# Side-chain changes in a minibinder against a Streptomyces ANTAR domain protein

A glycine, the one residue without a side chain, sits in a helix at the site studied here on an ANTAR domain-containing protein from Streptomyces. An aspartate and a glutamine lie to one side of it, and a hydrophobic patch to the other.

Target sequence: MSAASGSVNTSVAAGRARRRAVPSSAAVPAPRHERADTPGSRLAPENLDTAERQLLEEQIEQLRAEVSQLRQALDSRPVIDQARGMVMALGPCDAEVAWQVLVQVSQHSNIKLRHVAAALVAGAEGTPVPKPIRKALASALHRVRTARR

The binder has 63 residues and meets the site with two helices and the loop between them.

Starting binder: MKTYEEIEKEARKEFEKWWKKFEPGLARFYRTNFPGASEKDLKEFLRRGKRAEFANFRRRKYQ

In silico complex, binder last:
């Protein structure tokens, strides 16, 4: 069984035969490569020397990381709202009760609320919901339904 | 400057675009977790889900 894997993923990968990292022998113009082709004297920002270019590149990477972190924080709010809507439909229950359900699931599963919400939304996208979250959700929904009587 | 009607129309259009992408997976999620549920049960779940998600969407817009 394990030996068969070595034979063969050449098949599925018609493009993957090319991925043996053998570029086609065809001449390929690469204008962007030509800018990388130059040792140091042709800087991507204009007339900066090599040290200033490296400092700017480090600043760009730091800013990109900060933007990514801010985007993740902002994206967490939509995910939590989406999970709340799922819980509102599952109860059924209103938004306040659905929030309490999510908090209870987070507490009982010992998983951060943001990650509980992401797991539920990912469940709607086809990813199995982890068992601790499923069990905690079922219990919390049961309490909601019995308390509404 | 946009009128209230234009703002509401755009908000609804944005929501409907998102819901169109979300709903099929939500339906699959429901069937996976409630395999004995009828088609009627699924439709009611999706109706509740759409209403809830739209209410949450509107709340974000006006906070």
């Amino acid at each position: 069984m394990s030996a068969a894997s070595g034979s063969v993923n050449t098949s599925v990968a018609a493009g993957r035969a090319r991925r043996r990292a053998v570029p086609s022998s065809a001449a390929v113009p690469a204008p962007r490569h030509e800018r990388a082709d130059t040792p140091g004297s042709r800087l991507a920002p204009e007339n900066l020397d090599t040290a200033e270019r490296q400092l700017l590149e480090e600043q760009i990477e730091q800013l990109r990381a900060e933007v990514s972190q801010l985007r993740q924080a902002l994206d967490s709010r939509p995910v939590i709202d989406q999970a709340r809507g799922m819980v509102m439909a599952l109860g059924p229950c209103d938004a306040e009760v659905a929030w309490q359900v999510l908090v209870q699931v987070s507490q009982h599963s010992n998983i951060k609320l943001r990650h509980v919400a992401a797991a539920l939304v990912a469940g709607a996208e086809g990813t199995p919901v982890p068992k601790p979250i499923r069990k905690a959700l079922a219990s919390a929904l049961h309490r909601v339904r019995t308390a509404r009587r | 400057m946009k009128t209230y009607e234009e703002i509401e129309k755009e908000a609804r259009k944005e929501f409907e675009k998102w819901w169109k992408k979300f709903e099929p997976g939500l339906a699959r999620f429901y069937r996976t977790n409630f395999p004995g549920a009828s088609e009627k049960d699924l439709k009611e779940f999706l109706r509740r889900g759409k209403r809830a998600e739209f209410a949450n969407f509107r709340r974000r817009k006006y906070q």

All structures and binding effects described here are computed, and experiments would be needed to confirm them. Each design modifies the incumbent, the best binder so far. Changes are always to the binder, and every residue numbered above 63 belongs to the target.

## 1. R60->I

R60, in the binder's second helix, rests against target D81 and forms a salt bridge with it. Changing it to isoleucine is predicted to be harmful. The variant cannot be placed reliably, perhaps because a branched hydrocarbon suits this polar end of the site poorly.

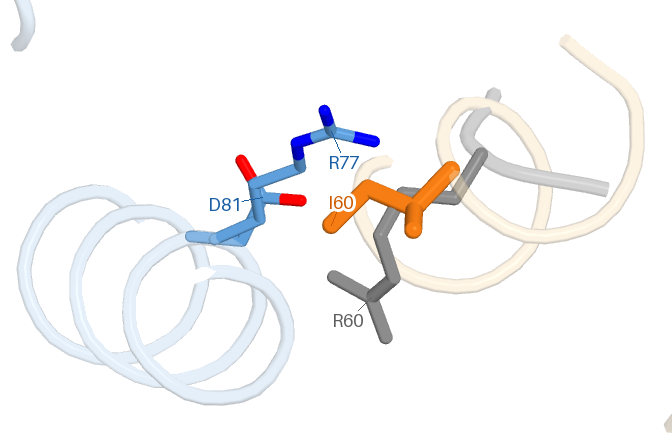
R60->I overlaid on the earlier pose near target R77 and D81, with the old side chain gray, the new one orange and target residues blue. Here and below, any dashes link polar atoms that lie close in one sampled model; a bond that most other predictions lack is treated as absent in the text.

## 2. W18->L + F29->Y + E53->M

In the first helix, W18 contacts target Q82, and F29 lies against M86, L90, G123 and A124. E53, in the second, covers Q82 and G85 and hydrogen-bonds to the M86 backbone. Together the changes bring a large predicted loss. No dependable pose emerges, and with two aromatic contacts and a hydrogen bond at stake, no single change can be blamed.

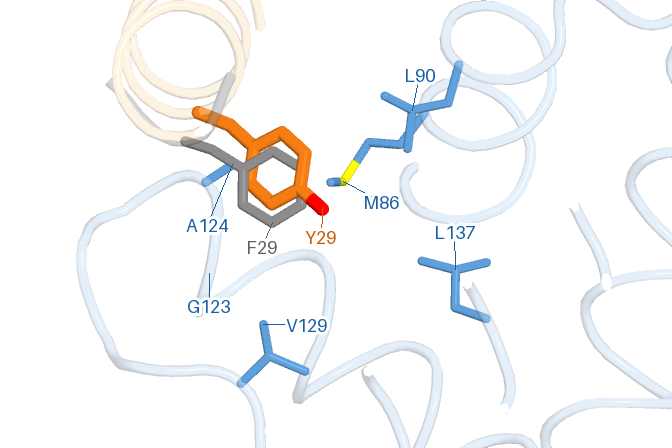
F29->Y with target M86, L90, G123, A124, V129 and L137.

## 3. N56->Y

N56, in the second helix, hydrogen-bonds to the backbone of target D81. Tyrosine is predicted to be harmless but no improvement, so it is not kept. The ring lies against D81, R84 and M88, with a hydrogen bond to R84. Elsewhere, binder L26 gains a backbone hydrogen bond with A124 and F29 reaches V129, while R60 loses its packing against D81. These gains and losses may cancel.

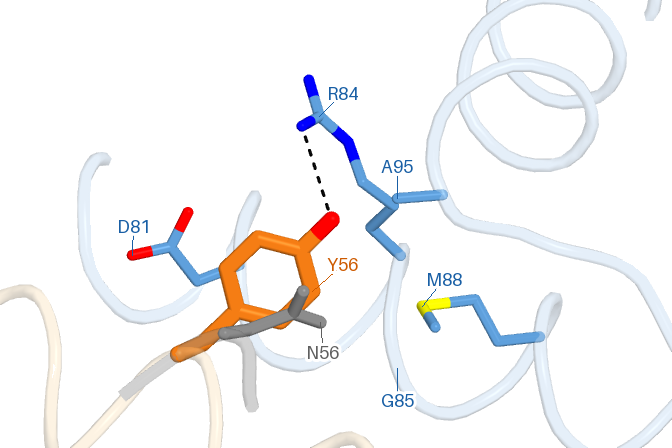
N56->Y with target D81, R84, G85, M88 and A95.

## 4. R48->N

The second helix's R48 lies along target A89 and P92 and hydrogen-bonds to the A89 backbone. With asparagine there, predicted affinity decreases. The binder's placement becomes uncertain, and the shorter side chain probably cannot reach the same partners.

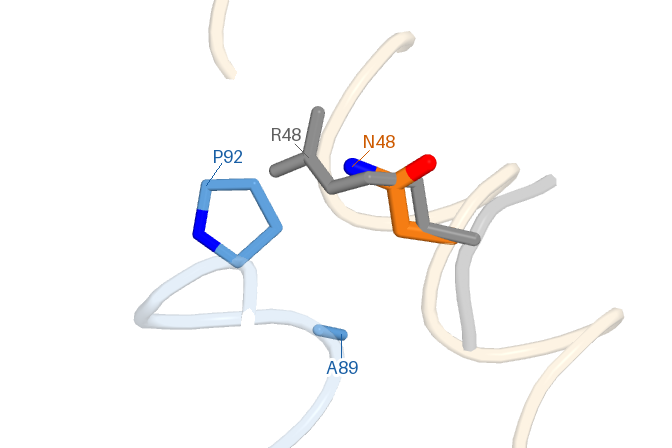
R48->N beside target A89 and P92.

## 5. G49->I

G49, in the second helix, only grazes target A89. The isoleucine variant is expected to be a much weaker binder. It finds no well-defined pose, which suggests that the helices approach too closely here to admit a bulky side chain.

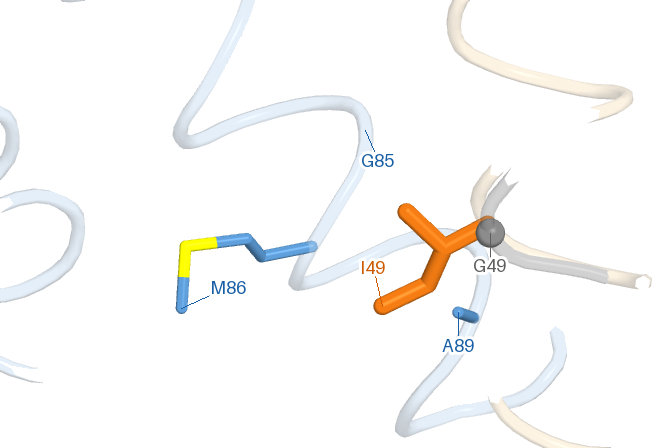
G49->I overlaid on the earlier pose, with target G85, M86 and A89.

## 6. W18->R + G25->S + E53->Q

W18 and E53 both contact target Q82, E53 also engages G85 and the M86 backbone, and G25 in the first helix just brushes A124. This design is predicted to bind more weakly. Its contacts cannot be assigned with confidence. Losing the aromatic ring, crowding position 25 or neutralizing the glutamate could each contribute.

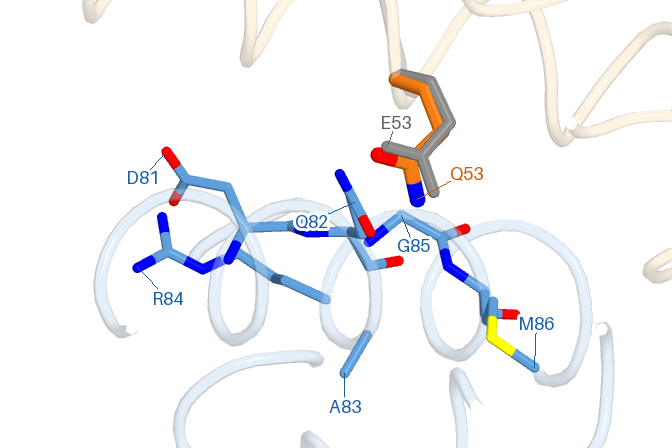
E53->Q overlaid on the earlier pose, with target residues D81 through M86.

## 7. G49->A

G49, in marginal contact with target A89, receives a methyl group. Predicted affinity increases, and this design becomes the incumbent. A49 still only grazes A89, so the contacts do not explain the gain. Alanine favors a helix more than glycine does, and may steady this one while fitting where isoleucine apparently cannot.

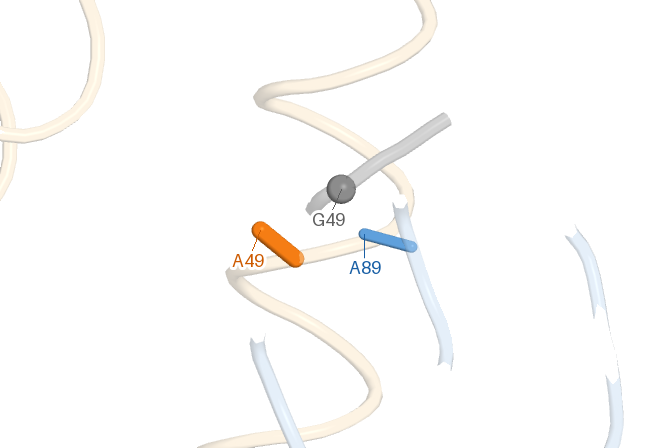
G49->A beside target A89.

## 8. R59->K

R59, in the second helix, holds its positive charge close to that of target R84. Lysine leaves predicted affinity about the same and is not adopted. K59 has no lasting target contact, so any repulsion it relieves is probably minor.

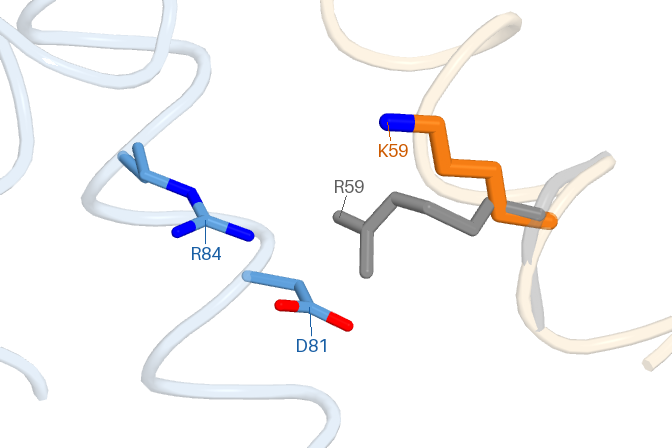
R59->K with target D81 and R84.

## 9. F29->W + E53->N + F57->L

In the incumbent, F29 sits against target M86, G123 and A124, and E53 engages Q82, G85 and the M86 backbone. F57, in the second helix, has no consistent target partner. The result is a large predicted loss, with no trustworthy pose. A larger ring at 29 or a shorter side chain at 53 could be responsible, but this design cannot separate them.

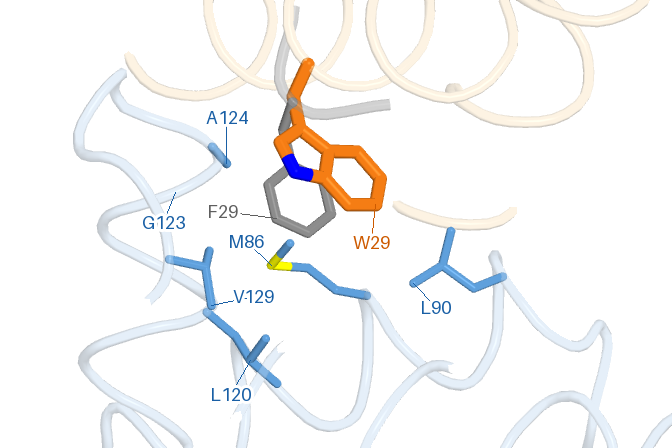
F29->W with target M86, L90, L120, G123, A124 and V129.

## 10. E8->K + R28->K + E53->W

E8 and R28, in the first helix, make no stable contact with the target, whereas E53 lies directly over Q82 and G85. The combination is predicted to be very harmful, and the binding geometry is unresolved. Tryptophan is the likeliest cause, since it puts a bulky ring in place of the carboxylate that bonds to the M86 backbone.

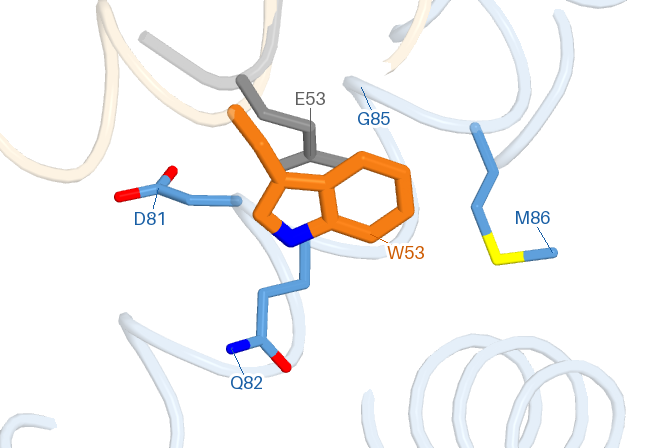
E53->W with target D81, Q82, G85 and M86.

## 11. F57->L

F57, which has no regular contact with the target, now changes alone. The effect is predicted to be neutral, and the incumbent stands. The pose shifts: L57 meets target A73 and L74, binder I7 meets V67, and E53 forms a salt bridge with R77. Binder K2 also approaches the like-charged R71, which may offset some of the benefit.

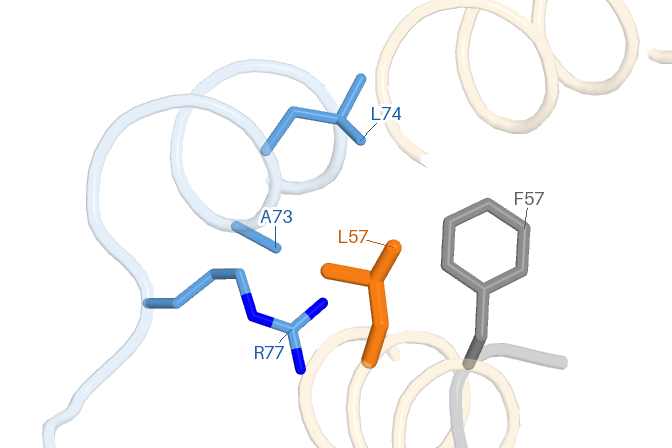
F57->L with target A73, L74 and R77.

## 12. Y30->D + F34->K + E53->Y

Y30 in the first helix lightly touches target L90, F34 in the loop rests on it, and E53 engages Q82, G85 and M86. Predicted affinity decreases sharply, and no reliable placement remains. Charges beside a leucine and a ring at position 53 are both plausible causes.

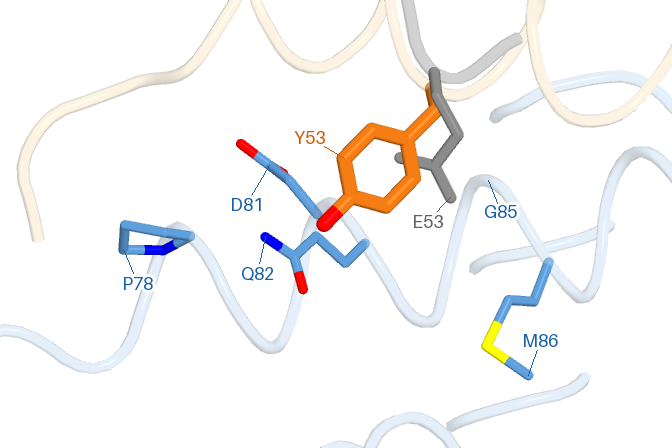
E53->Y overlaid on the earlier pose, with target P78, D81, Q82, G85 and M86.

## 13. E53->N

Here the only change is at E53, which covers target Q82 and G85 and bonds to the M86 backbone. The variant is predicted to bind far more weakly. N53 merely skims D81, Q82, G85 and M86, and the hydrogen bond is gone. Asparagine is shorter and uncharged, so glutamate's reach, its charge or both appear important. This change alone could account for the loss in design 9.

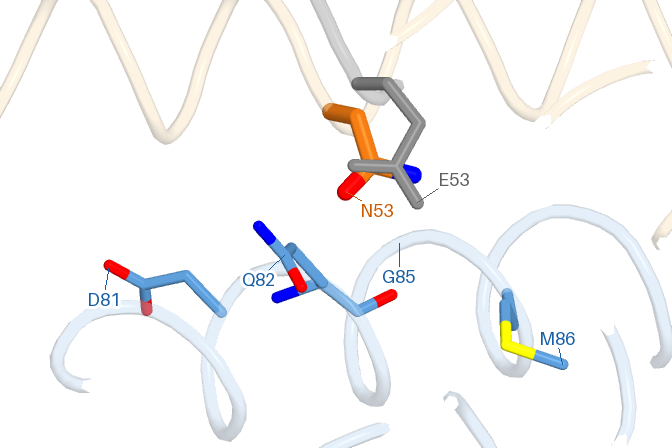
E53->N with target D81, Q82, G85 and M86.

## 14. R28->K + A55->P + R60->H

R28 in the first helix and A55 in the second have no persistent target contacts, while R60 forms its salt bridge with D81. The set is predicted to be helpful, and all three changes pass into the incumbent. H60 lies against target P78 and hydrogen-bonds to D81, K28 and P55 make no regular contact, and binder F22 loses its packing against M86. The contacts offer no clear explanation, though proline might bend the second helix favorably.

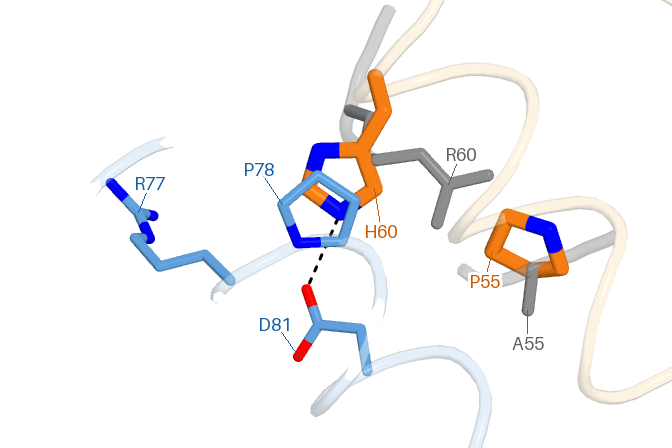
R60->H and A55->P with the two binders superimposed, near target R77, P78 and D81.

## 15. H60->R

H60, which contacts target P78 and hydrogen-bonds to D81, reverts to arginine. This design is predicted to bind more tightly and becomes the incumbent. R60 rests on P78 without recovering the D81 salt bridge, and binder R59 is no longer close to R84. Why arginine does better is not evident from these contacts. The binder now differs from design 7 only by R28->K + A55->P, so the predicted gain in design 14 probably comes from one or both of those changes.

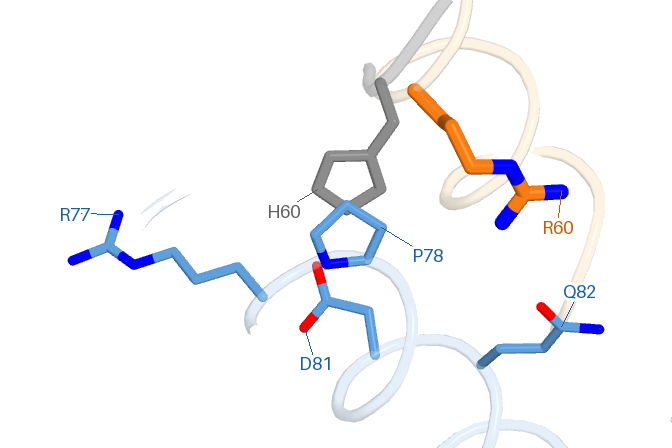
H60->R with target R77, P78, D81 and Q82.

## 16. A49->L

A49 makes only glancing contact with target A89. Leucine in its place causes a large predicted loss and leaves the pose undetermined. As with isoleucine, the side chain is probably too big for the gap between the helices.

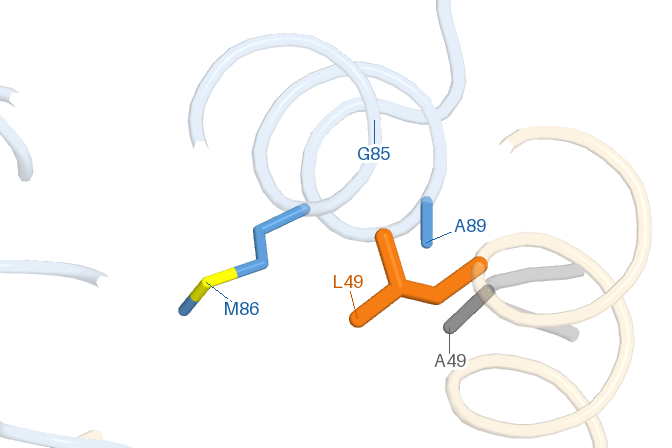
A49->L overlaid on the earlier pose, with target G85, M86 and A89.

## The resulting binder and the target's preferences

Design 15 is the best overall. It carries R28->K + G49->A + A55->P and is expected to be a much stronger binder than the starting design, with a confidently modelled interface.

Final binder: MKTYEEIEKEARKEFEKWWKKFEPGLAKFYRTNFPGASEKDLKEFLRRAKRAEFPNFRRRKYQ

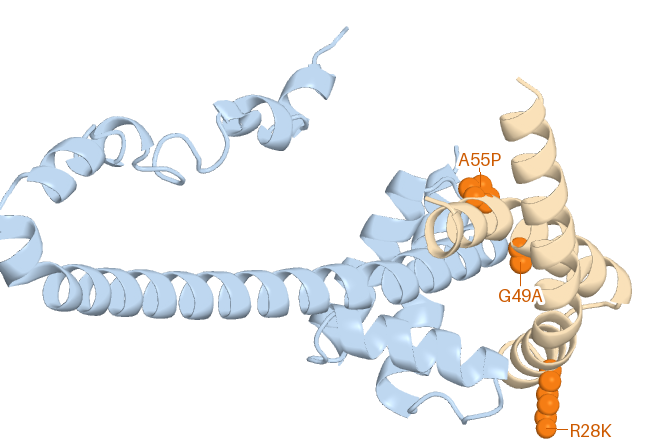
The whole final complex, with the target pale blue, the binder pale orange and side chains that differ from the start as orange spheres.

The predictions favor a binder that covers the target's hydrophobic patch with aromatic and aliphatic side chains. Binder F22, L26 and F29 together cover M86, G123, A124 and V129, while Y30, F34 and F45 gather around L90, and W18 rests on Q82. Those that are altered change only alongside E53, so their individual importance remains uncertain.

Along the target helix bearing G85, the predictions favor glutamate at binder position 53, hydrogen-bonded to the M86 backbone. Arginine is preferred to asparagine at 48, where it reaches A89 and P92, and to isoleucine or histidine at 60, beside P78. Position 49 does best with alanine, and another alanine, A52, lies over G85 and M88. K28 and P55 are favored as a pair despite lacking direct contacts, while positions 56, 57 and 59 each tolerate the one substitution tried.

The predictions argue most strongly against bulk at 49 and against replacing E53, since every design that does either shows a predicted loss. Extra contacts alone, as at 56 and 57, are not enough to raise predicted affinity.